A binder at this site has to deal with greasy and polar groups side by side. The target, a small-conductance mechanosensitive channel from Paracoccaceae (possibly just one domain of it), presents a strand that mixes aliphatic and amide side chains, flanked by loops and a charged helix. Covering the hydrocarbon can be favorable, but any polar group buried along with it needs a partner to replace water.

Target sequence: MPNSEIWNQVITNYSVYDTRRAEWTFGVGYGSNLAEAERVIRDTILSDERSKTEPEPFIQVNNLGESSVDFLVRVWVSSADHFQYQADMKRKVKEALDANGIEIPFPARTLYQVGPE

Starting nanobody: QVQLVESGGGLVQAGASLRLSCAASGSLLSYKKSMFGWYRQAPGKQRELVAAIISEGRSINYADSVKGRFTISRDRAKNMVYLQMNSLKPEDTAVYYCNFVAYTPDYLHKSWGQGTQVTVSS

Folding the sequences together gives this model.
Amino acid sequence: MPNSEIWNQVITNYSVYDTRRAEWTFGVGYGSNLAEAERVIRDTILSDERSKTEPEPFIQVNNLGESSVDFLVRVWVSSADHFQYQADMKRKVKEALDANGIEIPFPARTLYQVGPE
Amino acid sequence: QVQLVESGGGLVQAGASLRLSCAASGSLLSYKKSMFGWYRQAPGKQRELVAAIISEGRSINYADSVKGRFTISRDRAKNMVYLQMNSLKPEDTAVYYCNFVAYTPDYLHKSWGQGTQVTVSS
């Protein structure tokens, strides 16, 4: 038992070294359905093959702003994919929220105004 | 921290009503940037948000599956949060959890209750 547990811990540590964490904040309007917003974000993440499921994607409301309810999102991806994935997924999630009728207030100034509008 | 204790679960027939209660205590209960929520977890499924009171009532939120049937409410004087569940369906069978979050600038203060079982027979 002890040797098995030590070996499993070592294997887990090695797998962490091959990945990096992507992280975003996505704001939705206070009138939005939070369960639907979470589902849309989760489905968008899980539709991208680069998204790792171990560790599981983290999606939670982490701030209540002046005009938005802010979701913190964290997903592990391969180190090689990290840069492009972070840029792609920021856009994909915002587009998915919009396509599902979820109000997206303009963010205060987190990642600059590069969106379609 | 905030402590939460759920009660009011049980076995009921489809179409019946049930009222869940959540007794809350702790110094952060008056924090304005906060959320009281009811979540549920059915066997083999992920825990999901059912209803929430956000920022002391600035917004009240319901999952689509319960909208029109469930009502969340809060009695601030008694530090109680309620979930009135009407027109219950077998699909509502789950463990129901009370949740409180205070969104401070430095840290999220999350509290969960132990859960109360709701079983709806057809």

All structures and binding effects here are computational estimates, untested by experiment. Residues are numbered sequentially along each chain, without an antibody numbering scheme. Each trial mutated the incumbent, the best design so far, and was compared with it. The starting nanobody could not be placed reliably on the target.

## Trial 1: G57N/Y103R

With G57N in CDR2 and Y103R in CDR3, the modelled interface improved. The nanobody now had a defined pose, with its R103 against target L64 and its N57 grazing target Y30. Arginine's methylene chain can cover a leucine while leaving the charge exposed, though neither mutation could be credited alone. Both were kept.

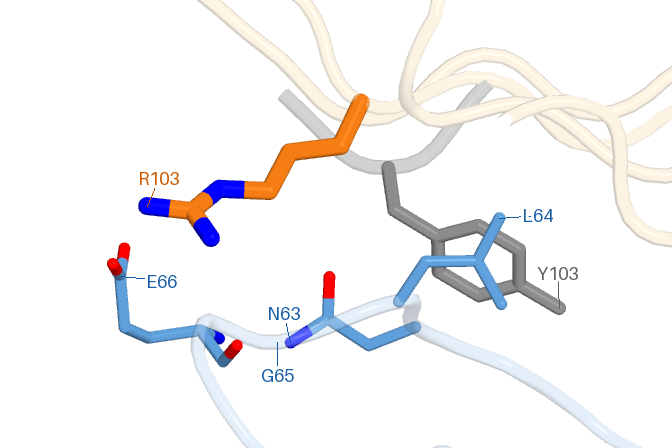
Y103R near target N63, L64, G65 and E66, with the old binder overlaid on the new pose (old side chain gray, new orange, target blue). Throughout, dashed lines are the polar contacts of just the one model drawn; some don't hold up in repeat predictions, and the text doesn't count them.

## Trial 2: L108F

L108F, in CDR3, improved the modelled interface greatly. Leucine had touched target N62 and N63, and phenylalanine extended that contact to L64. Binder R103 also gained a hydrogen bond to target N63, and binder D64 a backbone hydrogen bond to target E36. The broad ring probably seated the loop better along the strand. F108 joined the incumbent.

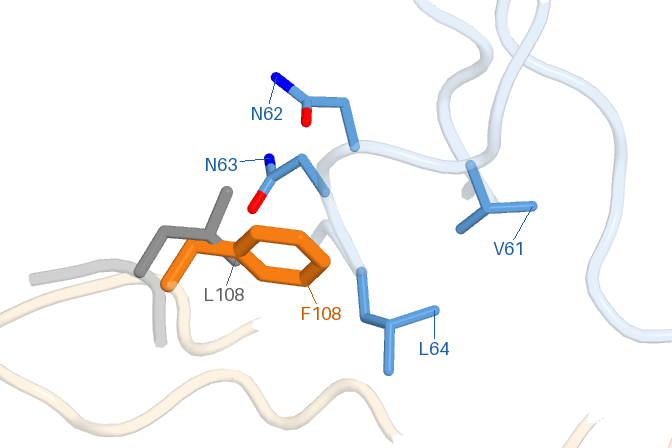
L108F beside target V61, N62, N63 and L64.

## Trial 3: N57Y/F108L

Pairing N57Y with the reversion F108L made the modelled interface deteriorate sharply. Binder N57 had hydrogen-bonded to the backbone of target Y30, whereas tyrosine found no lasting partner. Leucine at 108 retained only target N62, and binder R103 and K110 lost their hydrogen bonds to target N63 and Q60. Either mutation could have contributed, and both were discarded.

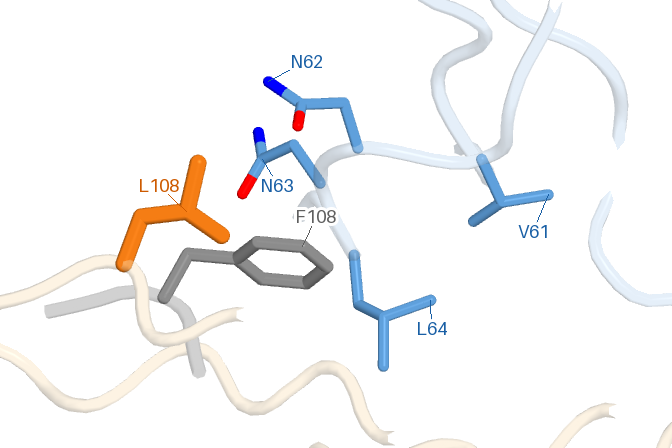
F108L beside target V61, N62, N63 and L64.

## Trial 4: M35L

The CDR1 mutation M35L caused a large deterioration of the modelled interface. Methionine had rested against target V61, but with leucine the complex no longer had a dependable pose. Both residues are hydrophobic, so the difference may lie in methionine's longer, unbranched chain. M35 stayed.

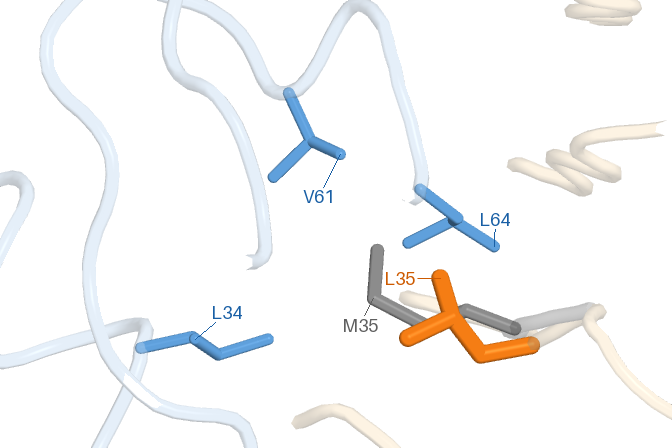
M35L near target L34, V61 and L64, with the variant overlaid on the earlier pose.

## Trial 5: V101M

The CDR3 mutation V101M improved the modelled interface. Valine had touched target L64, while methionine reached target V61. Meanwhile, binder M35 moved from target V61 to L34 and L64. The two flexible methionines apparently shared out the hydrophobic surface more effectively, and M101 was carried forward.

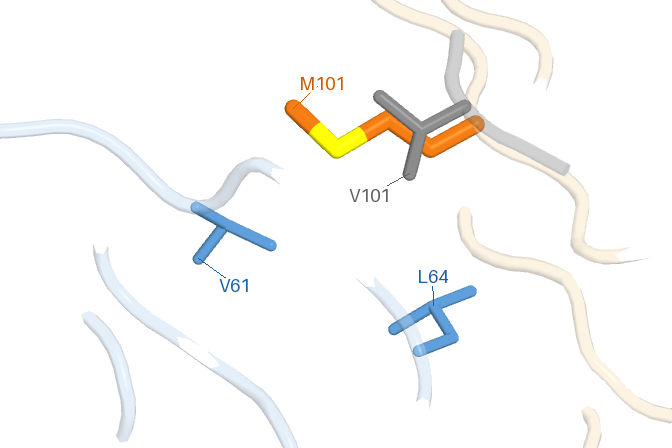
V101M with target V61 and L64.

## Trial 6: N61Y

When CDR2 received N61Y, the modelled interface deteriorated. Asparagine had touched target N33 and hydrogen-bonded to the backbone of target L34. Tyrosine instead met target L34 and A35 and hydrogen-bonded to E38. The pose shifted, costing binder M35 its contacts with target L34 and L64, and binder K33 its bond to the target G65 backbone. The ring may have been too bulky for the original arrangement, and it was not kept.

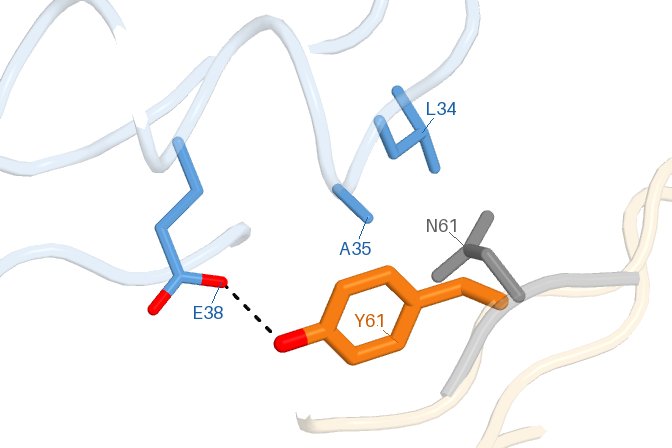
N61Y near target L34, A35 and E38, with the old binder overlaid on the new pose.

## Trial 7: N57P/R103K

N57P/R103K brought an improvement in the modelled interface. Proline gave up asparagine's hydrogen bond to the target Y30 backbone but stayed against that residue, and may have stiffened CDR2. Lysine kept arginine's hydrogen bond to target N63 without touching L64, and binder M101 gained contact with target Q60. These contacts did not reveal which mutation helped. Both entered the incumbent.

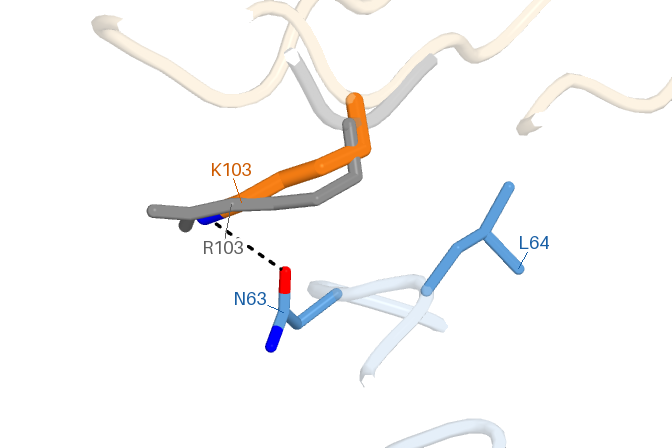
R103K with target N63 and L64.

## Trial 8: S34Y/I54Q

Combining S34Y in CDR1 with I54Q in CDR2 made the modelled interface deteriorate markedly. Tyrosine, like serine before it, only brushed target L64. Isoleucine had lain against target Y30 and L34; glutamine kept L34 but left Y30, hydrogen-bonding to the backbone of target G31 and S32. The bonds from binder Q46 to target R42 and binder D64 to target E36 disappeared. Losing hydrophobic cover was a plausible cause, but the mutations were not separated. Neither was retained.

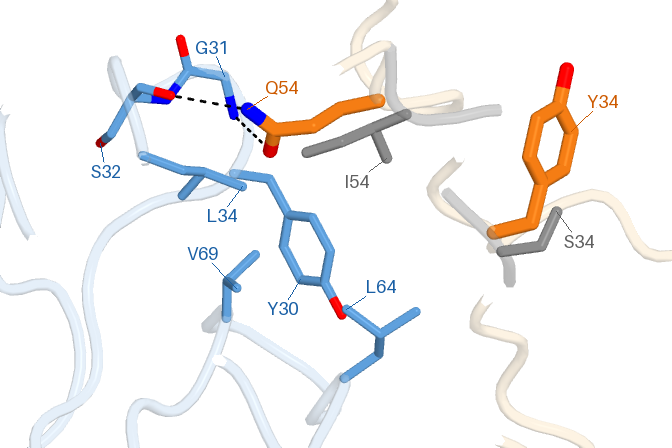
I54Q and S34Y among target Y30, G31, S32, L34, L64 and V69.

## Trial 9: K103L

Under K103L, the modelled interface deteriorated severely. Lysine had hydrogen-bonded to target N63, which a leucine side chain cannot do, and the variant could not be positioned with any certainty. This suggested that a long, polar-tipped residue helped to locate CDR3. K103 remained.

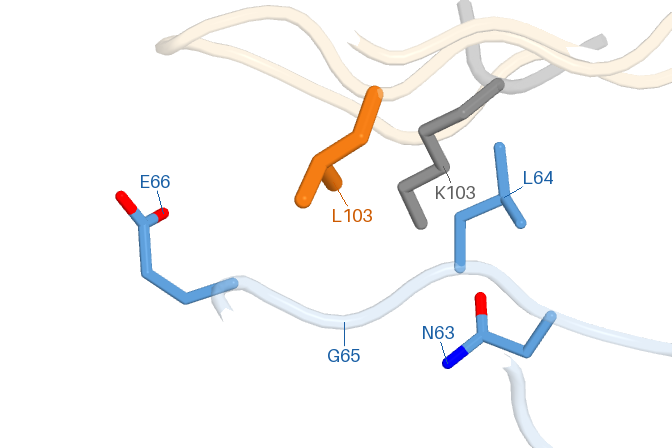
K103L near target N63, L64, G65 and E66.

## Trial 10: F108Y

F108Y added only a hydroxyl, and the modelled interface deteriorated substantially. Phenylalanine now spanned target V61 through L64, but tyrosine touched only N62, to which it hydrogen-bonded. Binder K103 lost its bond to target N63, and binder M101 slid from target Q60 to N62 and N63. Accommodating the hydroxyl may have pulled the ring off its hydrophobic neighbors. The incumbent stood.

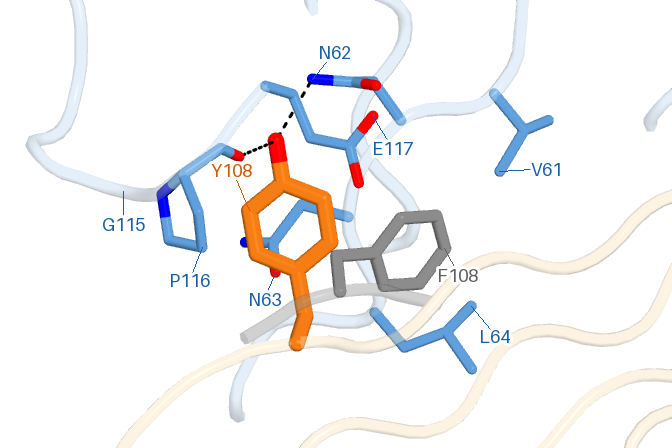
F108Y with target V61, N62, N63, L64, G115, P116 and E117.

## Trial 11: K110R

A large deterioration of the modelled interface followed K110R in CDR3. Lysine had hydrogen-bonded to target Q60, N62 and the V61 backbone. Arginine kept the latter two partners but lost Q60, and binder K103 let go of target N63. With the charge unchanged, the likely explanation was that a flat guanidinium fitted this polar cluster less well than a compact ammonium group. Lysine was kept.

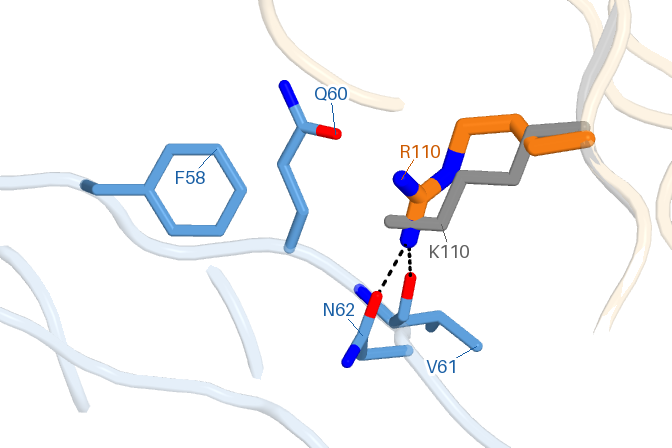
K110R beside target F58, Q60, V61 and N62.

## Trial 12: P57V/K103L

With P57V/K103L, the modelled interface deteriorated strongly. Valine touched target Y30 as proline had. Leucine at 103 lay against target L64 and G65 instead of bonding to N63, and binder K33 lost its bond to the G65 backbone. A new salt bridge from binder D64 to target R39 did not compensate. Since K103L had been damaging alone, little could be concluded about valine. Both were dropped.

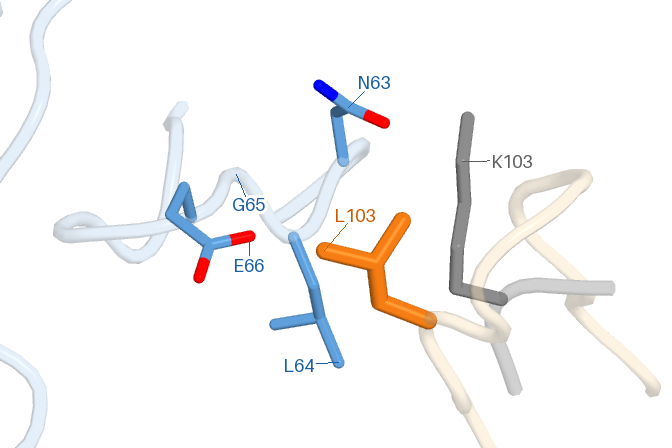
K103L alongside target N63, L64, G65 and E66.

## Trial 13: N61Y

N61Y was tried again, now alongside P57 and K103, and the modelled interface deteriorated heavily. Tyrosine again exchanged asparagine's bond to the target L34 backbone for one to E38, and the pose again moved. Binder K33 and Q46 lost their bonds to target G65 and R42. The repeat supported the idea that the small amide held the nanobody in register, and N61 stayed.

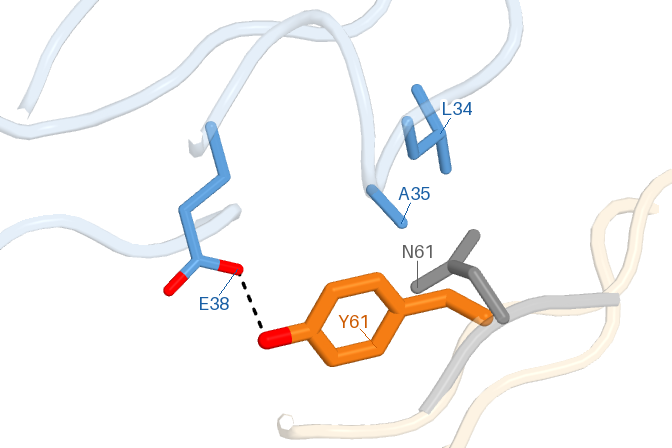
N61Y beside target L34, A35 and E38, with the old binder overlaid on the new pose.

## Trial 14: F108L

On its own, F108L made the modelled interface deteriorate. Of the stretch from target V61 to L64 that phenylalanine had covered, leucine touched only N63. Binder K110 also lost its bonds to target Q60 and the V61 backbone. Hydrophobicity alone seemed insufficient without the ring's breadth, and the reversion was rejected.

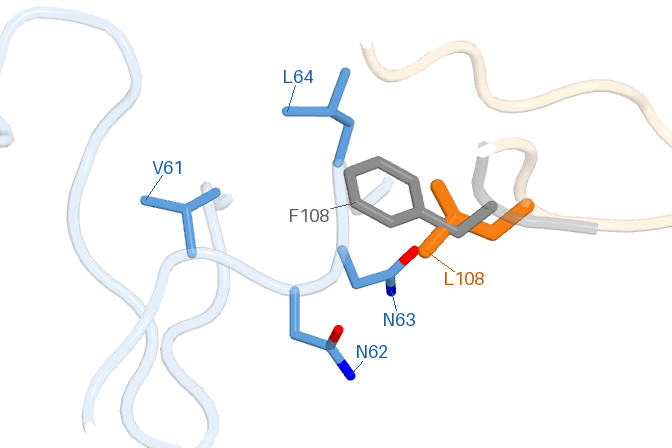
F108L against target V61, N62, N63 and L64.

## Trial 15: F108H

For F108H, the deterioration of the modelled interface was large. Histidine hydrogen-bonded to target N63 and the L64 backbone but no longer lay across V61, N62 and L64, and binder K103 lost its own bond to N63. As with tyrosine, polar bonds apparently could not replace a broad nonpolar face. Phenylalanine was retained.

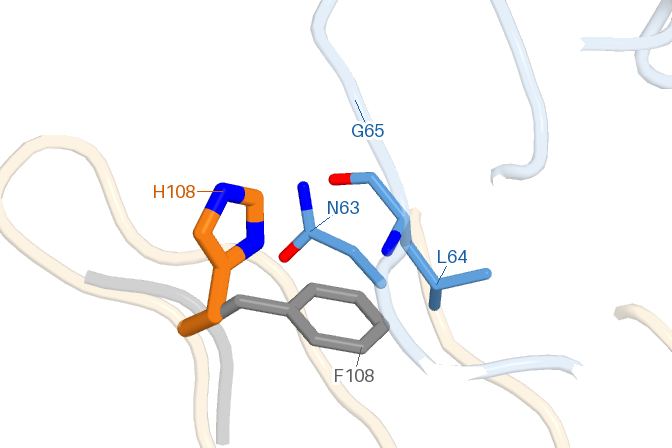
F108H near target N63, L64 and G65, with the old binder overlaid on the new pose.

## Trial 16: M35L/F108G

M35L/F108G made the modelled interface deteriorate steeply. Leucine at 35 kept target L64 but lost L34, and glycine, lacking a side chain, only skimmed target N63. The pose shifted, and binder K33, Q46 and L49 lost their hydrogen bonds to target G65, R42 and E38. Both positions had already proved sensitive, so the loss could not be assigned to one. Neither mutation was kept.

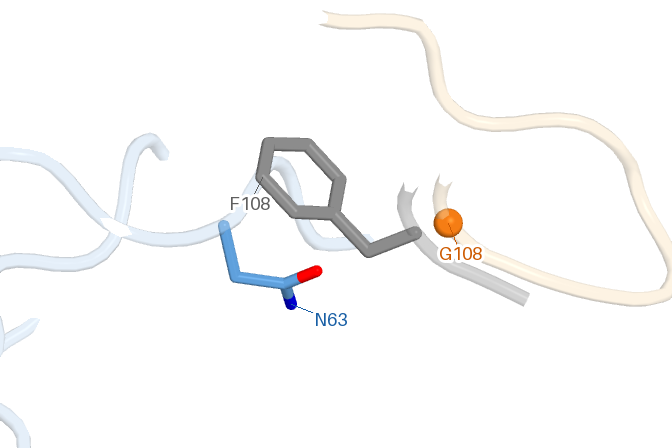
F108G near target N63, with the old binder overlaid on the new pose.

## What the target wants

The best design was that of trial 7, carrying G57P/V101M/Y103K/L108F relative to the start. Its modelled interface was greatly improved and confidently predicted.

Final nanobody: QVQLVESGGGLVQAGASLRLSCAASGSLLSYKKSMFGWYRQAPGKQRELVAAIISEPRSINYADSVKGRFTISRDRAKNMVYLQMNSLKPEDTAVYYCNFMAKTPDYFHKSWGQGTQVTVSS

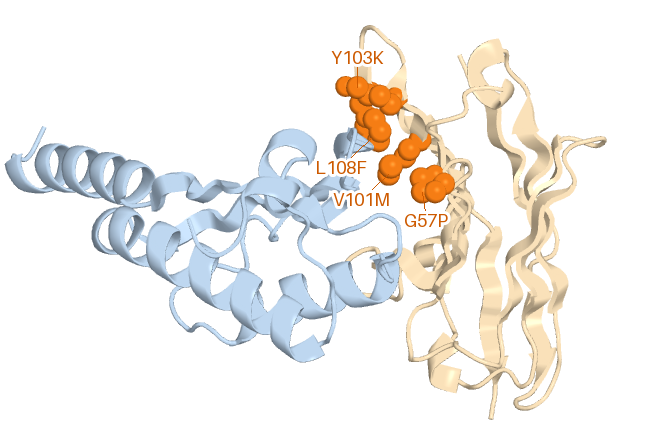
The whole final complex, with the target pale blue, the binder pale orange and side chains differing from the start as orange spheres.

Along the target's Q60 to L64 segment, the predictions favor a broad nonpolar ring at binder position 108, flexible methionine at 101, and lysine at 110 to bond with target Q60, V61 and N62. Position 103 appears to need a long hydrogen-bond donor for target N63.

Around target Y30 to L34, they favor methionine at binder 35, bridging target L34 and L64, and a small amide at binder 61 for the L34 backbone. Binder I54 and P57 cover target Y30, although neither was tested alone. Hydrogen bonds from binder K33 to target G65, and from framework Q46, L49, Y62 and D64 to target R42, E38, N33 and E36 respectively, complete the modelled site.

The predictions argue against smaller or more polar residues at binder 108, leucine at 35 or 103, tyrosine at 61 and arginine at 110. They also argue against adding a hydrogen bond at the cost of nonpolar coverage or the established pose.